# Nanobody design against a Planctomycetota response regulator

Target, a response regulator from Planctomycetota (possibly one domain of it): MTTDQPASRVGLLISPDLFFTSKVTGTAQALGLRVDSVDDIATAKSRLEAGDIGCVLLDLAAPRVSVAELLAAMPDSARVPIIAFGSHVNVELLESARSAGAEVMPRSQFSATLPNILTQHLAR

Starting nanobody, numbered sequentially along the chain: QVQLQESGGGLVQAGGSLRLSCVASGRISSNNAMVWFRQAPGKERKFVAAINLGIKIYAESVKGRFTISRDNAKNTVHLQMNSLKPEDTAVYYCHSANAITGETYWGKGTQVTVSS

Here is the predicted structure of the unmutated complex.
């Protein structure tokens, strides 16, 4: 009934760490998936409005984008998960992101489970 | 339309080895990723290993024990599974994907059972 043409959805990564960004996009490429890096809320909003986004991957070290801003930028018709990650010692930051509505994990857990995260949200 | 067919599954004792193969019935671009997933009963399907453009990645739980390889001339991808553990018991699925074209294919799976 449905077409078998739905493209794989794209992940949006927001991280100030260029080396980590390359690891994430390289892992996506190895899986046949796509992650694009953005670094401000205006660009993120524009990409979310395009409707091909499957999740947002937020490095909590990013200085200019918060979980609350991302949720406010999402249209009701295209709400997608926000997976936030950061240092395990910053308990208040992790809890604040979780209370704002993100799925939250330490950076080491994010790195170790990255292929499963990408496949779960972007493959189809 | 391409179809993927897995083979090489079966019953094996812990510590043993199996070699899975996945053969495509038509041409798959060398730029398509080839990915192994597995699904244990009652659990979500999980990533095992992938190969694309010579780059290989593995789930942490299988690193050092499993090896993925690809033979583009034969349209085949392999998963060599050594030092098998009961927790490796699952149906193993072959998957092909291309992020640029959106091309995606799934195999029907092959059962691997590791007894203690």
């Amino acid at each position: 009934m449905t077409t078998d043409q739905p493209a794989s959805r794209v992940g949006l990564l927001i991280s100030p760490d260029l080396f980590f960004t390359s690891k994430v996009t390289g892992t996506a490429q190895a899986l046949g998936l796509r992650v694009d890096s953005v670094d401000d809320i205006a660009t993120a909003k524009s990409r979310l409005e395009a409707g091909d986004i499957g999740c947002v991957l937020l490095d909590l070290a990013a200085p200019r984008v918060s979980v609350a801003e991302l949720l406010a930028a999402m249209p009701d018709s295209a709400r997608v998960p926000i997976i936030a990650f950061g240092s395990h010692v910053n308990v208040e930051l992790l809890e604040s992101a979780r209370s704002a509505g993100a799925e939250v994990m330490p950076r080491s857990q994010f790195s170790a489970t990255l292929p499963n995260i990408l496949t779960q949200h972007l493959a189809r | 339309q391409v179809q993927l067919q897995e083979s090489g599954g079966g019953l094996v004792q812990a510590g043993g080895s199996l070699r899975l193969s996945c053969v495509a019935s038509g041409r798959i671009s060398s730029n398509n990723a080839m990915v192994w997933f597995r699904q244990a009963p009652g659990k979500e399907r999980k990533f095992v290993a992938a190969i694309n453009l010579g780059i290989k990645i593995y789930a942490e739980s299988v690193k050092g024990r499993f090896t993925i390889s690809r033979d583009n001339a034969k349209n085949t991808v392999h998963l060599q599974m050594n030092s098998l553990k009961p927790e490796d018991t699952a149906v193993y699925y072959c998957h092909s994907a291309n992020a640029i074209t959106g091309e995606t294919y799934w195999g029907k799976g092959t059962q691997v059972t590791v007894s203690s």

All structures and binding outcomes here were computational predictions, and none was measured.

## CDR2 and CDR3 at the edges of the site

The first variant changed binder leucine 53 to glutamate and threonine 104 to phenylalanine, and predicted affinity rose. Thr104 had lacked a steady partner, whereas the phenyl ring lay against target Leu33, Ala123 and Arg124. Position 53 only gave up a faint touch on target Gln29, so the ring was the likelier contributor. Both mutations were carried into the reference, the best design so far.

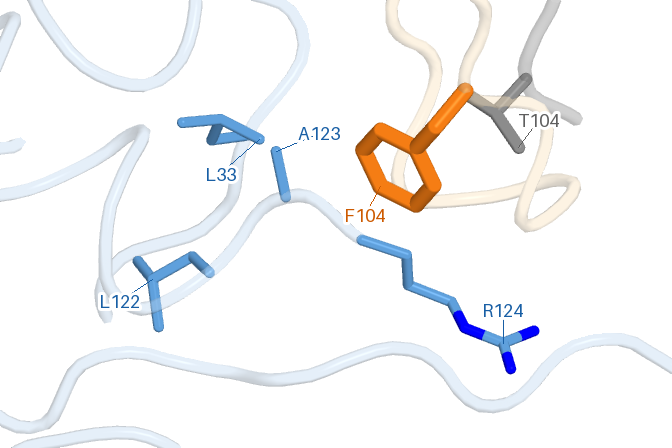
Threonine 104 to phenylalanine near target Leu33, Ala123 and Arg124, with the old side chain gray, the new one orange and target residues blue. Dashes in these pictures mark polar contacts in a single prediction; only those that persist from model to model count as bonds in the text.

With isoleucine 57 to tyrosine and phenylalanine 104 to glutamine, predicted affinity fell sharply, and the binder could not be placed reliably. Ile57 had rested on target Ala30 and Leu31, so two nonpolar contacts were disturbed at once.

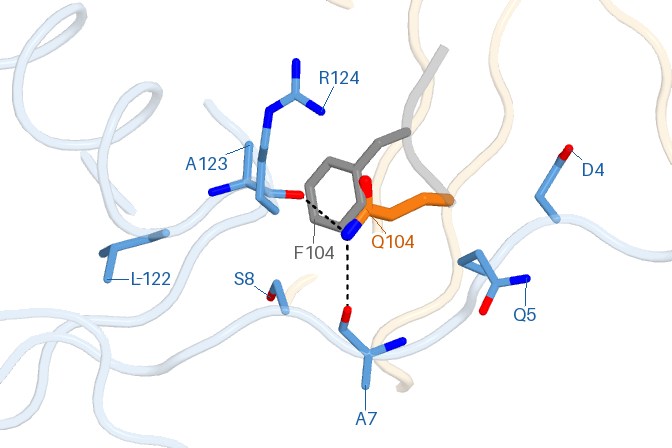
Phenylalanine 104 to glutamine near target Gln5, Ser8, Ala123 and Arg124.

Isoleucine 57 to leucine and isoleucine 100 to arginine came out ahead in the prediction and became the reference. Leu57 kept target Ala30 and traded Leu31 for Thr27, perhaps because its branching suited that helix surface better. Position 100 had no lasting contact in either form, though an indirect effect remained possible.

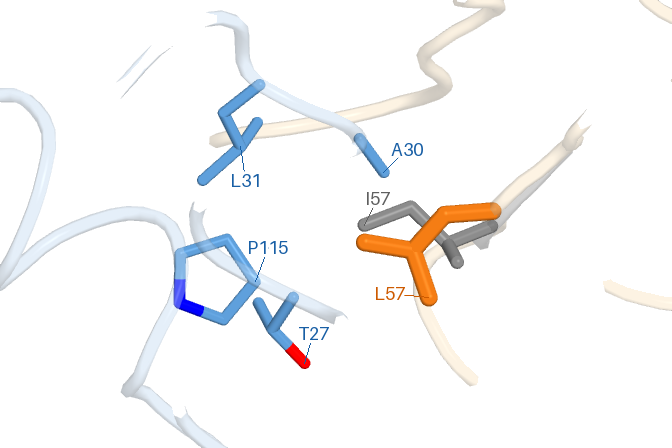
Isoleucine 57 to leucine beside target Thr27, Ala30 and Leu31.

## Around target Ala30, Leu31 and Gly32

Predicted affinity dropped steeply with alanine 50 to valine and asparagine 98 to valine. Val50 pressed on target Leu31, which alanine had only grazed, while position 98 still just brushed target Gly32. Binder Asn52 gained a hydrogen bond to the target Ala30 backbone, but binder Trp106 lost target Thr119. Extra bulk may have altered how the binder sat.

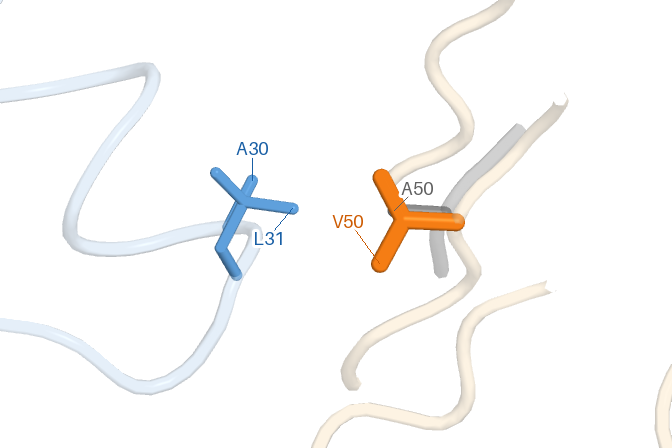
Alanine 50 to valine beside target Ala30 and Leu31.

A variant combining alanine 50 to methionine, alanine 97 to valine and asparagine 98 to serine came out far behind in the prediction, without a trustworthy binding mode. All three original residues had lightly touched target Ala30, Leu31 or Gly32. Such light contact may have meant little spare room around the alanines.

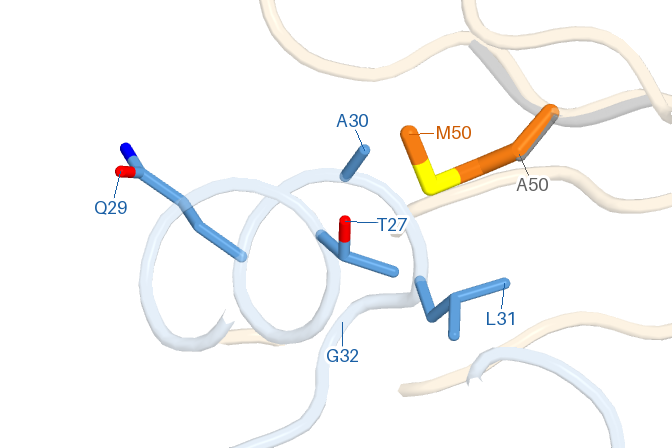
Alanine 50 to methionine, overlaid on the reference pose near target Ala30, Leu31 and Gly32.

Valine 35 to glutamate with glycine 102 to leucine also caused a large fall in predicted affinity and left the placement uncertain. Val35 had helped cover target Leu31, and burying a carboxylate against a leucine would be costly. Gly102 had skimmed target Ala7 and Ser8, and the effect of replacing it could not be separated.

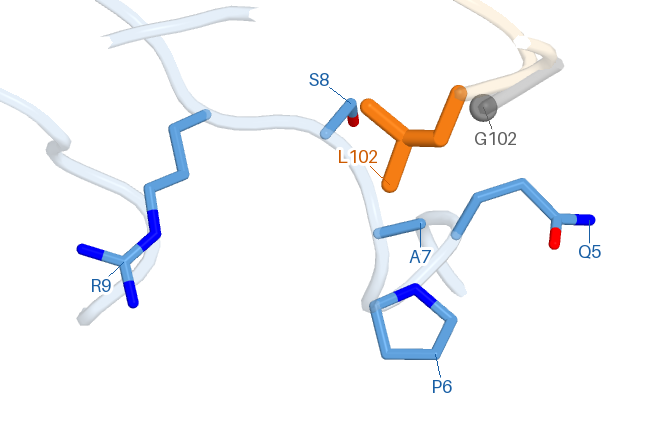
Glycine 102 to leucine, overlaid on the reference pose near target Ala7 and Ser8.

After asparagine 52 to threonine and isoleucine 55 to methionine, predicted affinity fell. Binder Asn52 had hydrogen-bonded to the backbone of target Gln29, whereas the shorter threonine bonded to that of Ala30. Met55 lost isoleucine's slight touch on target Ala30. The pose shifted, pulling binder Phe104 off target Leu33 and Ala123 and binder Trp106 off target Thr119, which new contacts from Leu57 and Trp106 apparently did not offset.

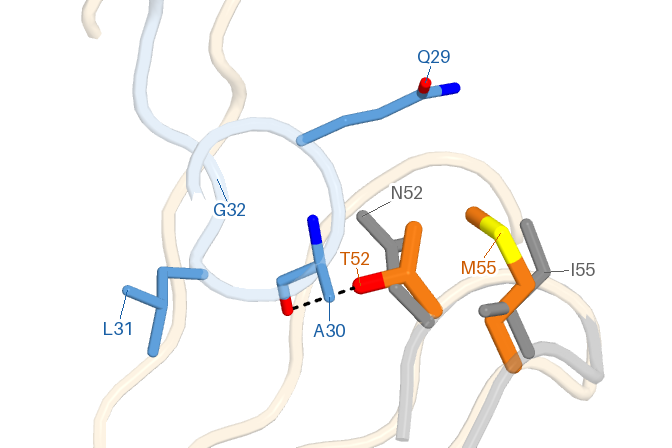
Asparagine 52 to threonine and isoleucine 55 to methionine near target Gln29 and Ala30.

## CDR3 at the target's terminal loops, with CDR2 alongside

Asparagine 98 to aspartate, alanine 99 to serine and phenylalanine 104 to threonine came out behind in the prediction. Asp98 remained marginal, and Ser99 kept alanine's backbone bond to target Gly32 but not the one to Ser8. Phe104 had lain against target Ser8, Leu33 and Ala123, a patch that threonine hardly reached, plausibly explaining part of the loss.

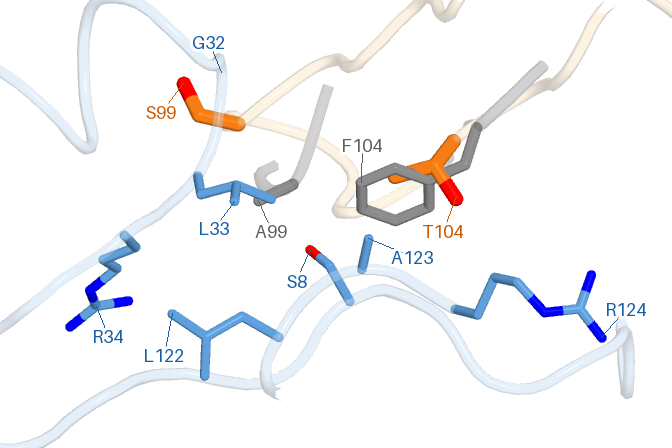
Alanine 99 to serine and phenylalanine 104 to threonine near target Ser8, Gly32, Leu33 and Ala123.

Predicted affinity likewise fell for glutamate 53 to arginine, lysine 56 to threonine and phenylalanine 104 to threonine. Positions 53 and 56 held no steady contacts before or after. Thr104 again only skimmed the target, and binder Leu57 left target Thr27. New backbone bonds from binder Gly102 to target Ser8 seemed unable to replace the ring's packing.

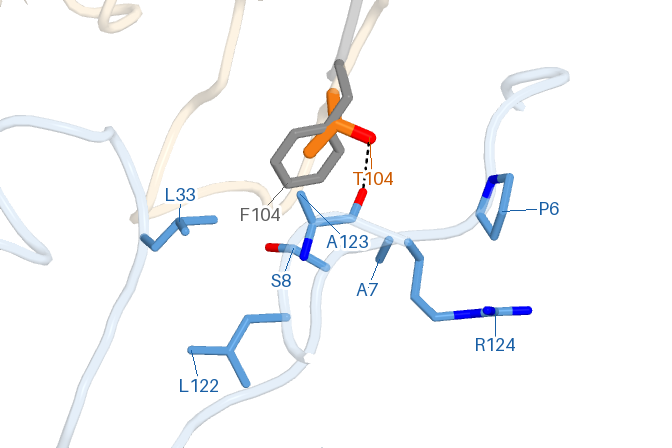
Phenylalanine 104 to threonine near target Pro6, Ser8, Leu33 and Ala123.

Pairing glutamate 53 to leucine with phenylalanine 104 to glutamine put the variant behind in the prediction. Position 53 stayed clear of the target. Gln104 hydrogen-bonded to the backbones of target Pro6 and Arg124 but missed Leu33, and binder Leu57 again lost target Thr27. Hydrogen bonds must compete with water, so these may have added little.

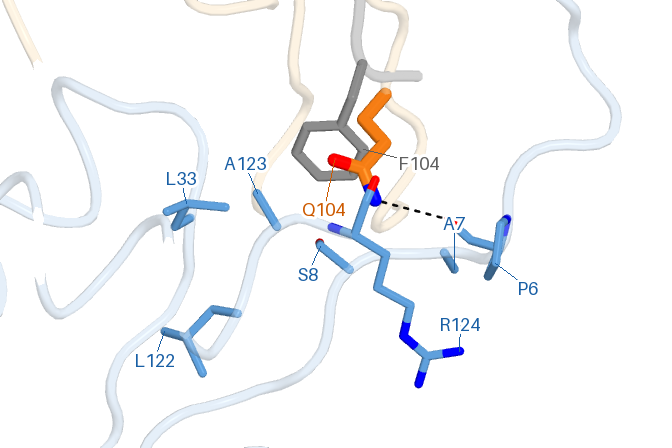
Phenylalanine 104 to glutamine near target Pro6, Leu33 and Arg124.

Asparagine 52 to serine plus leucine 57 to tyrosine brought a steep fall in predicted affinity, with no dependable model of the complex. Serine may have been too short for asparagine's bond to target Gln29. Both variants containing Tyr57 had now fared badly, suggesting that its ring was too large beside target Thr27 and Ala30, although it was never tested alone.

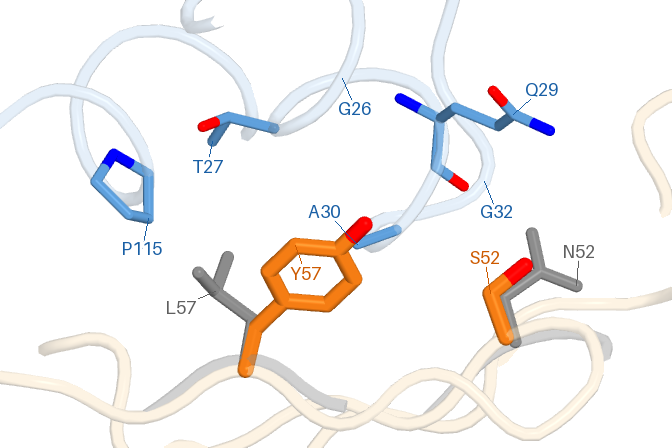
Leucine 57 to tyrosine and asparagine 52 to serine, overlaid on the reference pose near target Thr27, Gln29 and Ala30.

Arginine 100 to isoleucine, glycine 102 to arginine and phenylalanine 104 to glutamine came out about level in the prediction, so the reference stayed. Position 100 still had no partner. Arg102 reached much farther than glycine, lying along target Ala7 and Val10, hydrogen-bonding to Ser8 and forming a salt bridge with target Asp52. These gains may have balanced the Leu33 contact that Gln104 lacked.

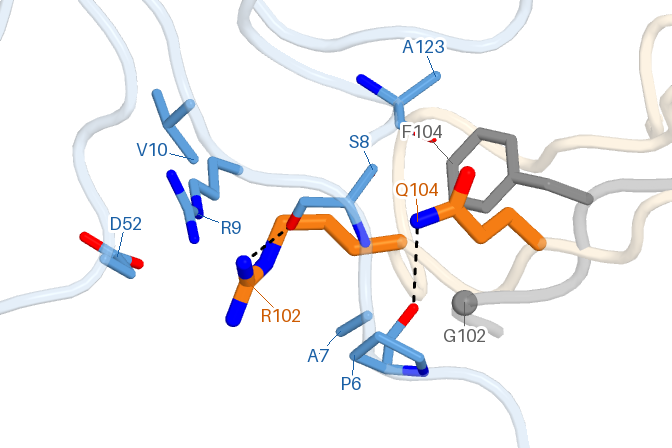
Phenylalanine 104 to glutamine and glycine 102 to arginine near target Pro6, Ser8, Val10 and Asp52.

With alanine 97 to isoleucine and phenylalanine 104 to isoleucine, predicted affinity fell a long way and the binder's position was unresolved. As with the earlier valine, a branched side chain at 97 may have crowded target Leu31 and Gly32, which alanine just touched. The ring at 104 was also gone.

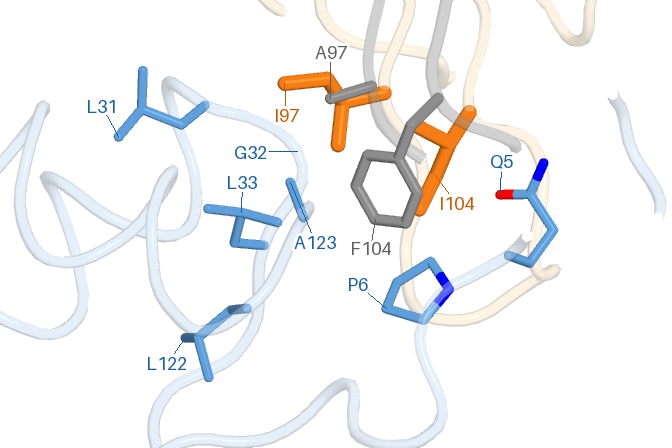
Phenylalanine 104 to isoleucine and alanine 97 to isoleucine, overlaid on the reference pose near target Leu31, Gly32, Leu33 and Ala123.

## Binder positions 52, 102 and 104

Isoleucine 51 to phenylalanine and asparagine 52 to tyrosine finished far behind in the prediction. The binder adopted a different pose, with Tyr52 against target Thr27, Ala30, Leu31 and Pro115 and without asparagine's bond to Gln29. Phe51 lost isoleucine's light touch on target Ala30. The original arrangement probably could not accommodate the added bulk.

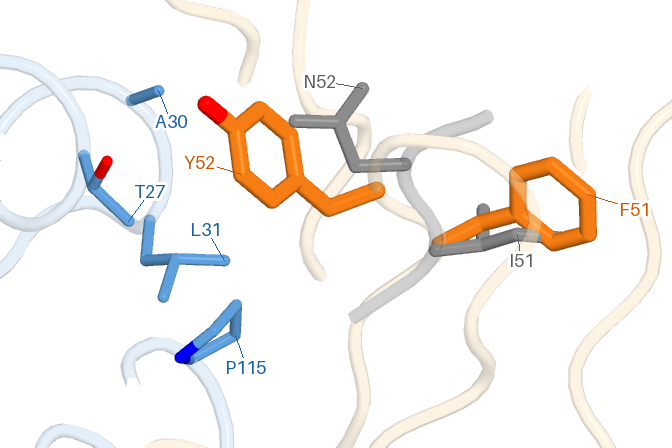
Asparagine 52 to tyrosine and isoleucine 51 to phenylalanine near target Thr27, Ala30, Leu31 and Pro115, with the old binder overlaid on the new pose.

For asparagine 31 to aspartate, glycine 102 to arginine and phenylalanine 104 to asparagine, predicted affinity rose, and this variant became the reference. Arg102 again bonded to target Ser8 and paired with target Asp52. Asn104 gave up target Leu33 but hydrogen-bonded to Gln5, Pro6 and Arg124, while binder Asn98 gained a backbone bond to target Gly32. Binder position 31 made no steady contact either way, so the polar network around CDR3 was the more plausible cause.

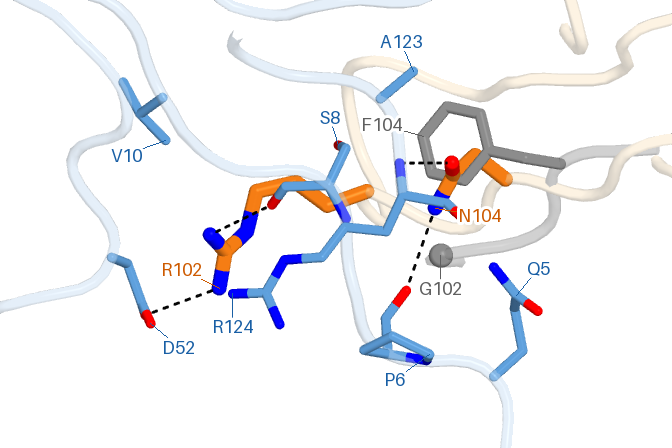
Phenylalanine 104 to asparagine and glycine 102 to arginine near target Gln5, Pro6, Ser8, Asp52 and Arg124.

Predicted affinity fell heavily on changing asparagine 52 to aspartate and tyrosine 105 to threonine. Aspartate lacks the amide that could donate a hydrogen bond to the target Gln29 backbone, and in the shifted pose it lay against target Ser108 instead. Thr105 lost tyrosine's contact with target Gln5, and the bonds from binder Asn98 to target Gly32 and binder Asn104 to target Gln5 disappeared.

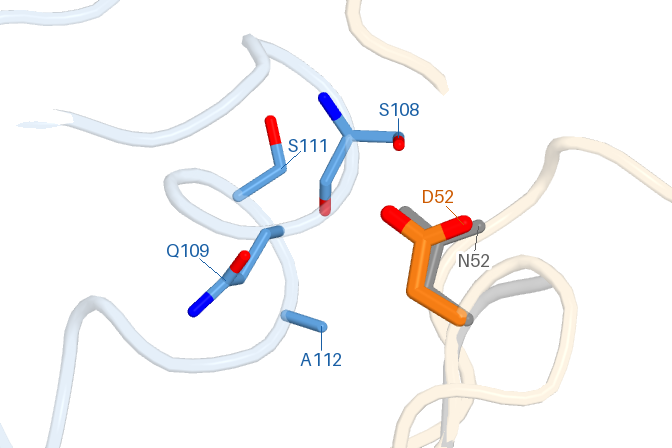
Asparagine 52 to aspartate near target Ser108, Gln109, Ser111 and Ala112, with the old binder overlaid on the new pose.

Alanine 99 to methionine, arginine 102 to phenylalanine and asparagine 104 to aspartate came out far behind in the prediction, with no credible placement. Phenylalanine could not form the salt bridge to target Asp52, and aspartate removed the side-chain donor at 104. Methionine may also have crowded target Gly32, Leu33 and Arg34, where Ala99 had nestled.

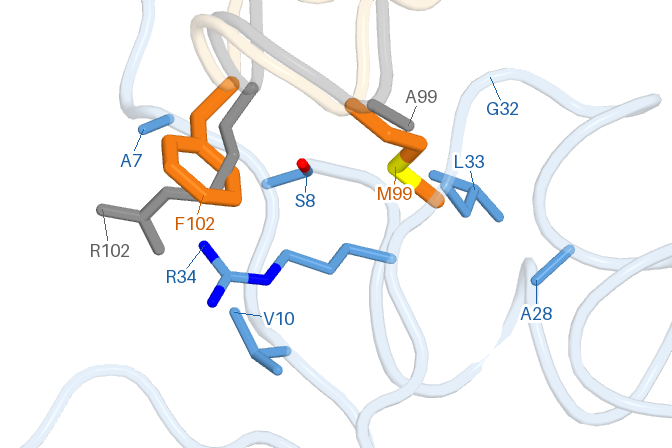
Arginine 102 to phenylalanine and alanine 99 to methionine, overlaid on the reference pose near target Ser8, Gly32, Leu33 and Arg34.

Glutamate 53 to glycine, lysine 56 to threonine and asparagine 104 to phenylalanine left predicted affinity about unchanged, and the reference stood. Positions 53 and 56 remained free of steady contacts. Phe104 exchanged asparagine's hydrogen bonds for packing that included target Leu33, while several CDR3 contacts with target Gly32 were lost. The tie suggested that the previous gain owed more to the retained Arg102, or possibly binder Asp31, than to Asn104.

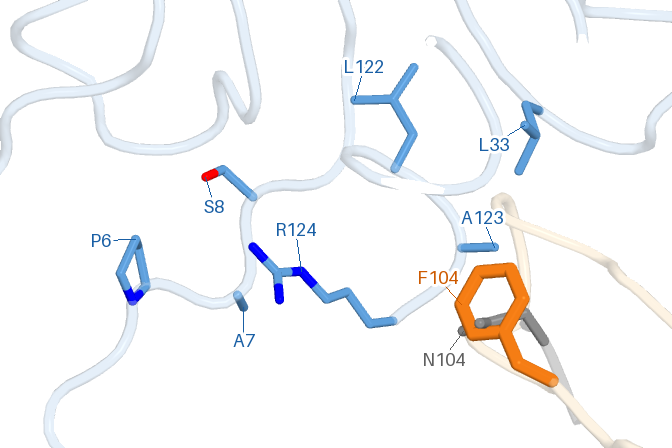
Asparagine 104 to phenylalanine near target Leu33, Ala123 and Arg124.

## What the target wants from a binder

The best design carried Asp31, Glu53, Leu57, Arg100, Arg102 and Asn104. It came out far ahead of the starting nanobody in the prediction, with a confidently modelled interface.

Final sequence: QVQLQESGGGLVQAGGSLRLSCVASGRISSDNAMVWFRQAPGKERKFVAAINEGIKLYAESVKGRFTISRDNAKNTVHLQMNSLKPEDTAVYYCHSANARTRENYWGKGTQVTVSS

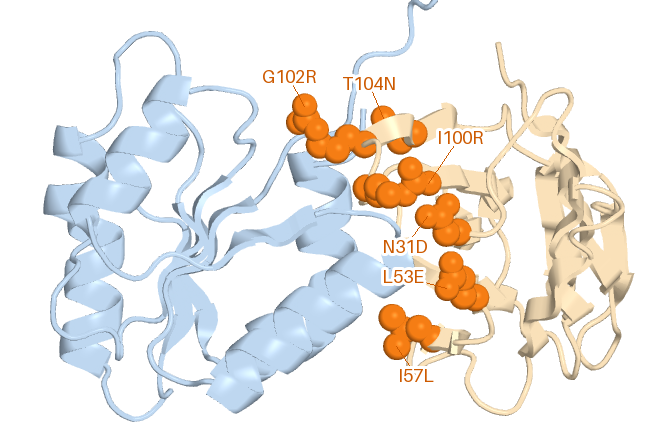
The whole final complex, with the target pale blue, the binder pale orange and side chains that differ from the start as orange spheres.

The predictions favored a snug nonpolar cover for target Leu31, supplied by binder Ala33, Val35 and Phe47. Phe47 also met target Pro115 and Asn116, while binder Phe37 and Trp106 rested on target Thr119. Small side chains were preferred at binder positions 50, 97 and 99, letting the CDR3 backbone bond to target Gly32. At binder position 52, asparagine suited the target Gln29 backbone, and every variant that replaced it fell behind.

At the target's terminal loops, the predictions favored a long, positive side chain at binder position 102 to reach target Ser8 and Asp52. Alongside that arginine, position 104 could use either asparagine for backbone hydrogen bonds or phenylalanine for packing, with Tyr105 resting on target Gln5.

Because mutations always came in groups, these preferences were inferences. The predictions argued against charge at binder position 35, added bulk at 50 or 97, tyrosine at 57, and a side chain at 104 too short to engage the target.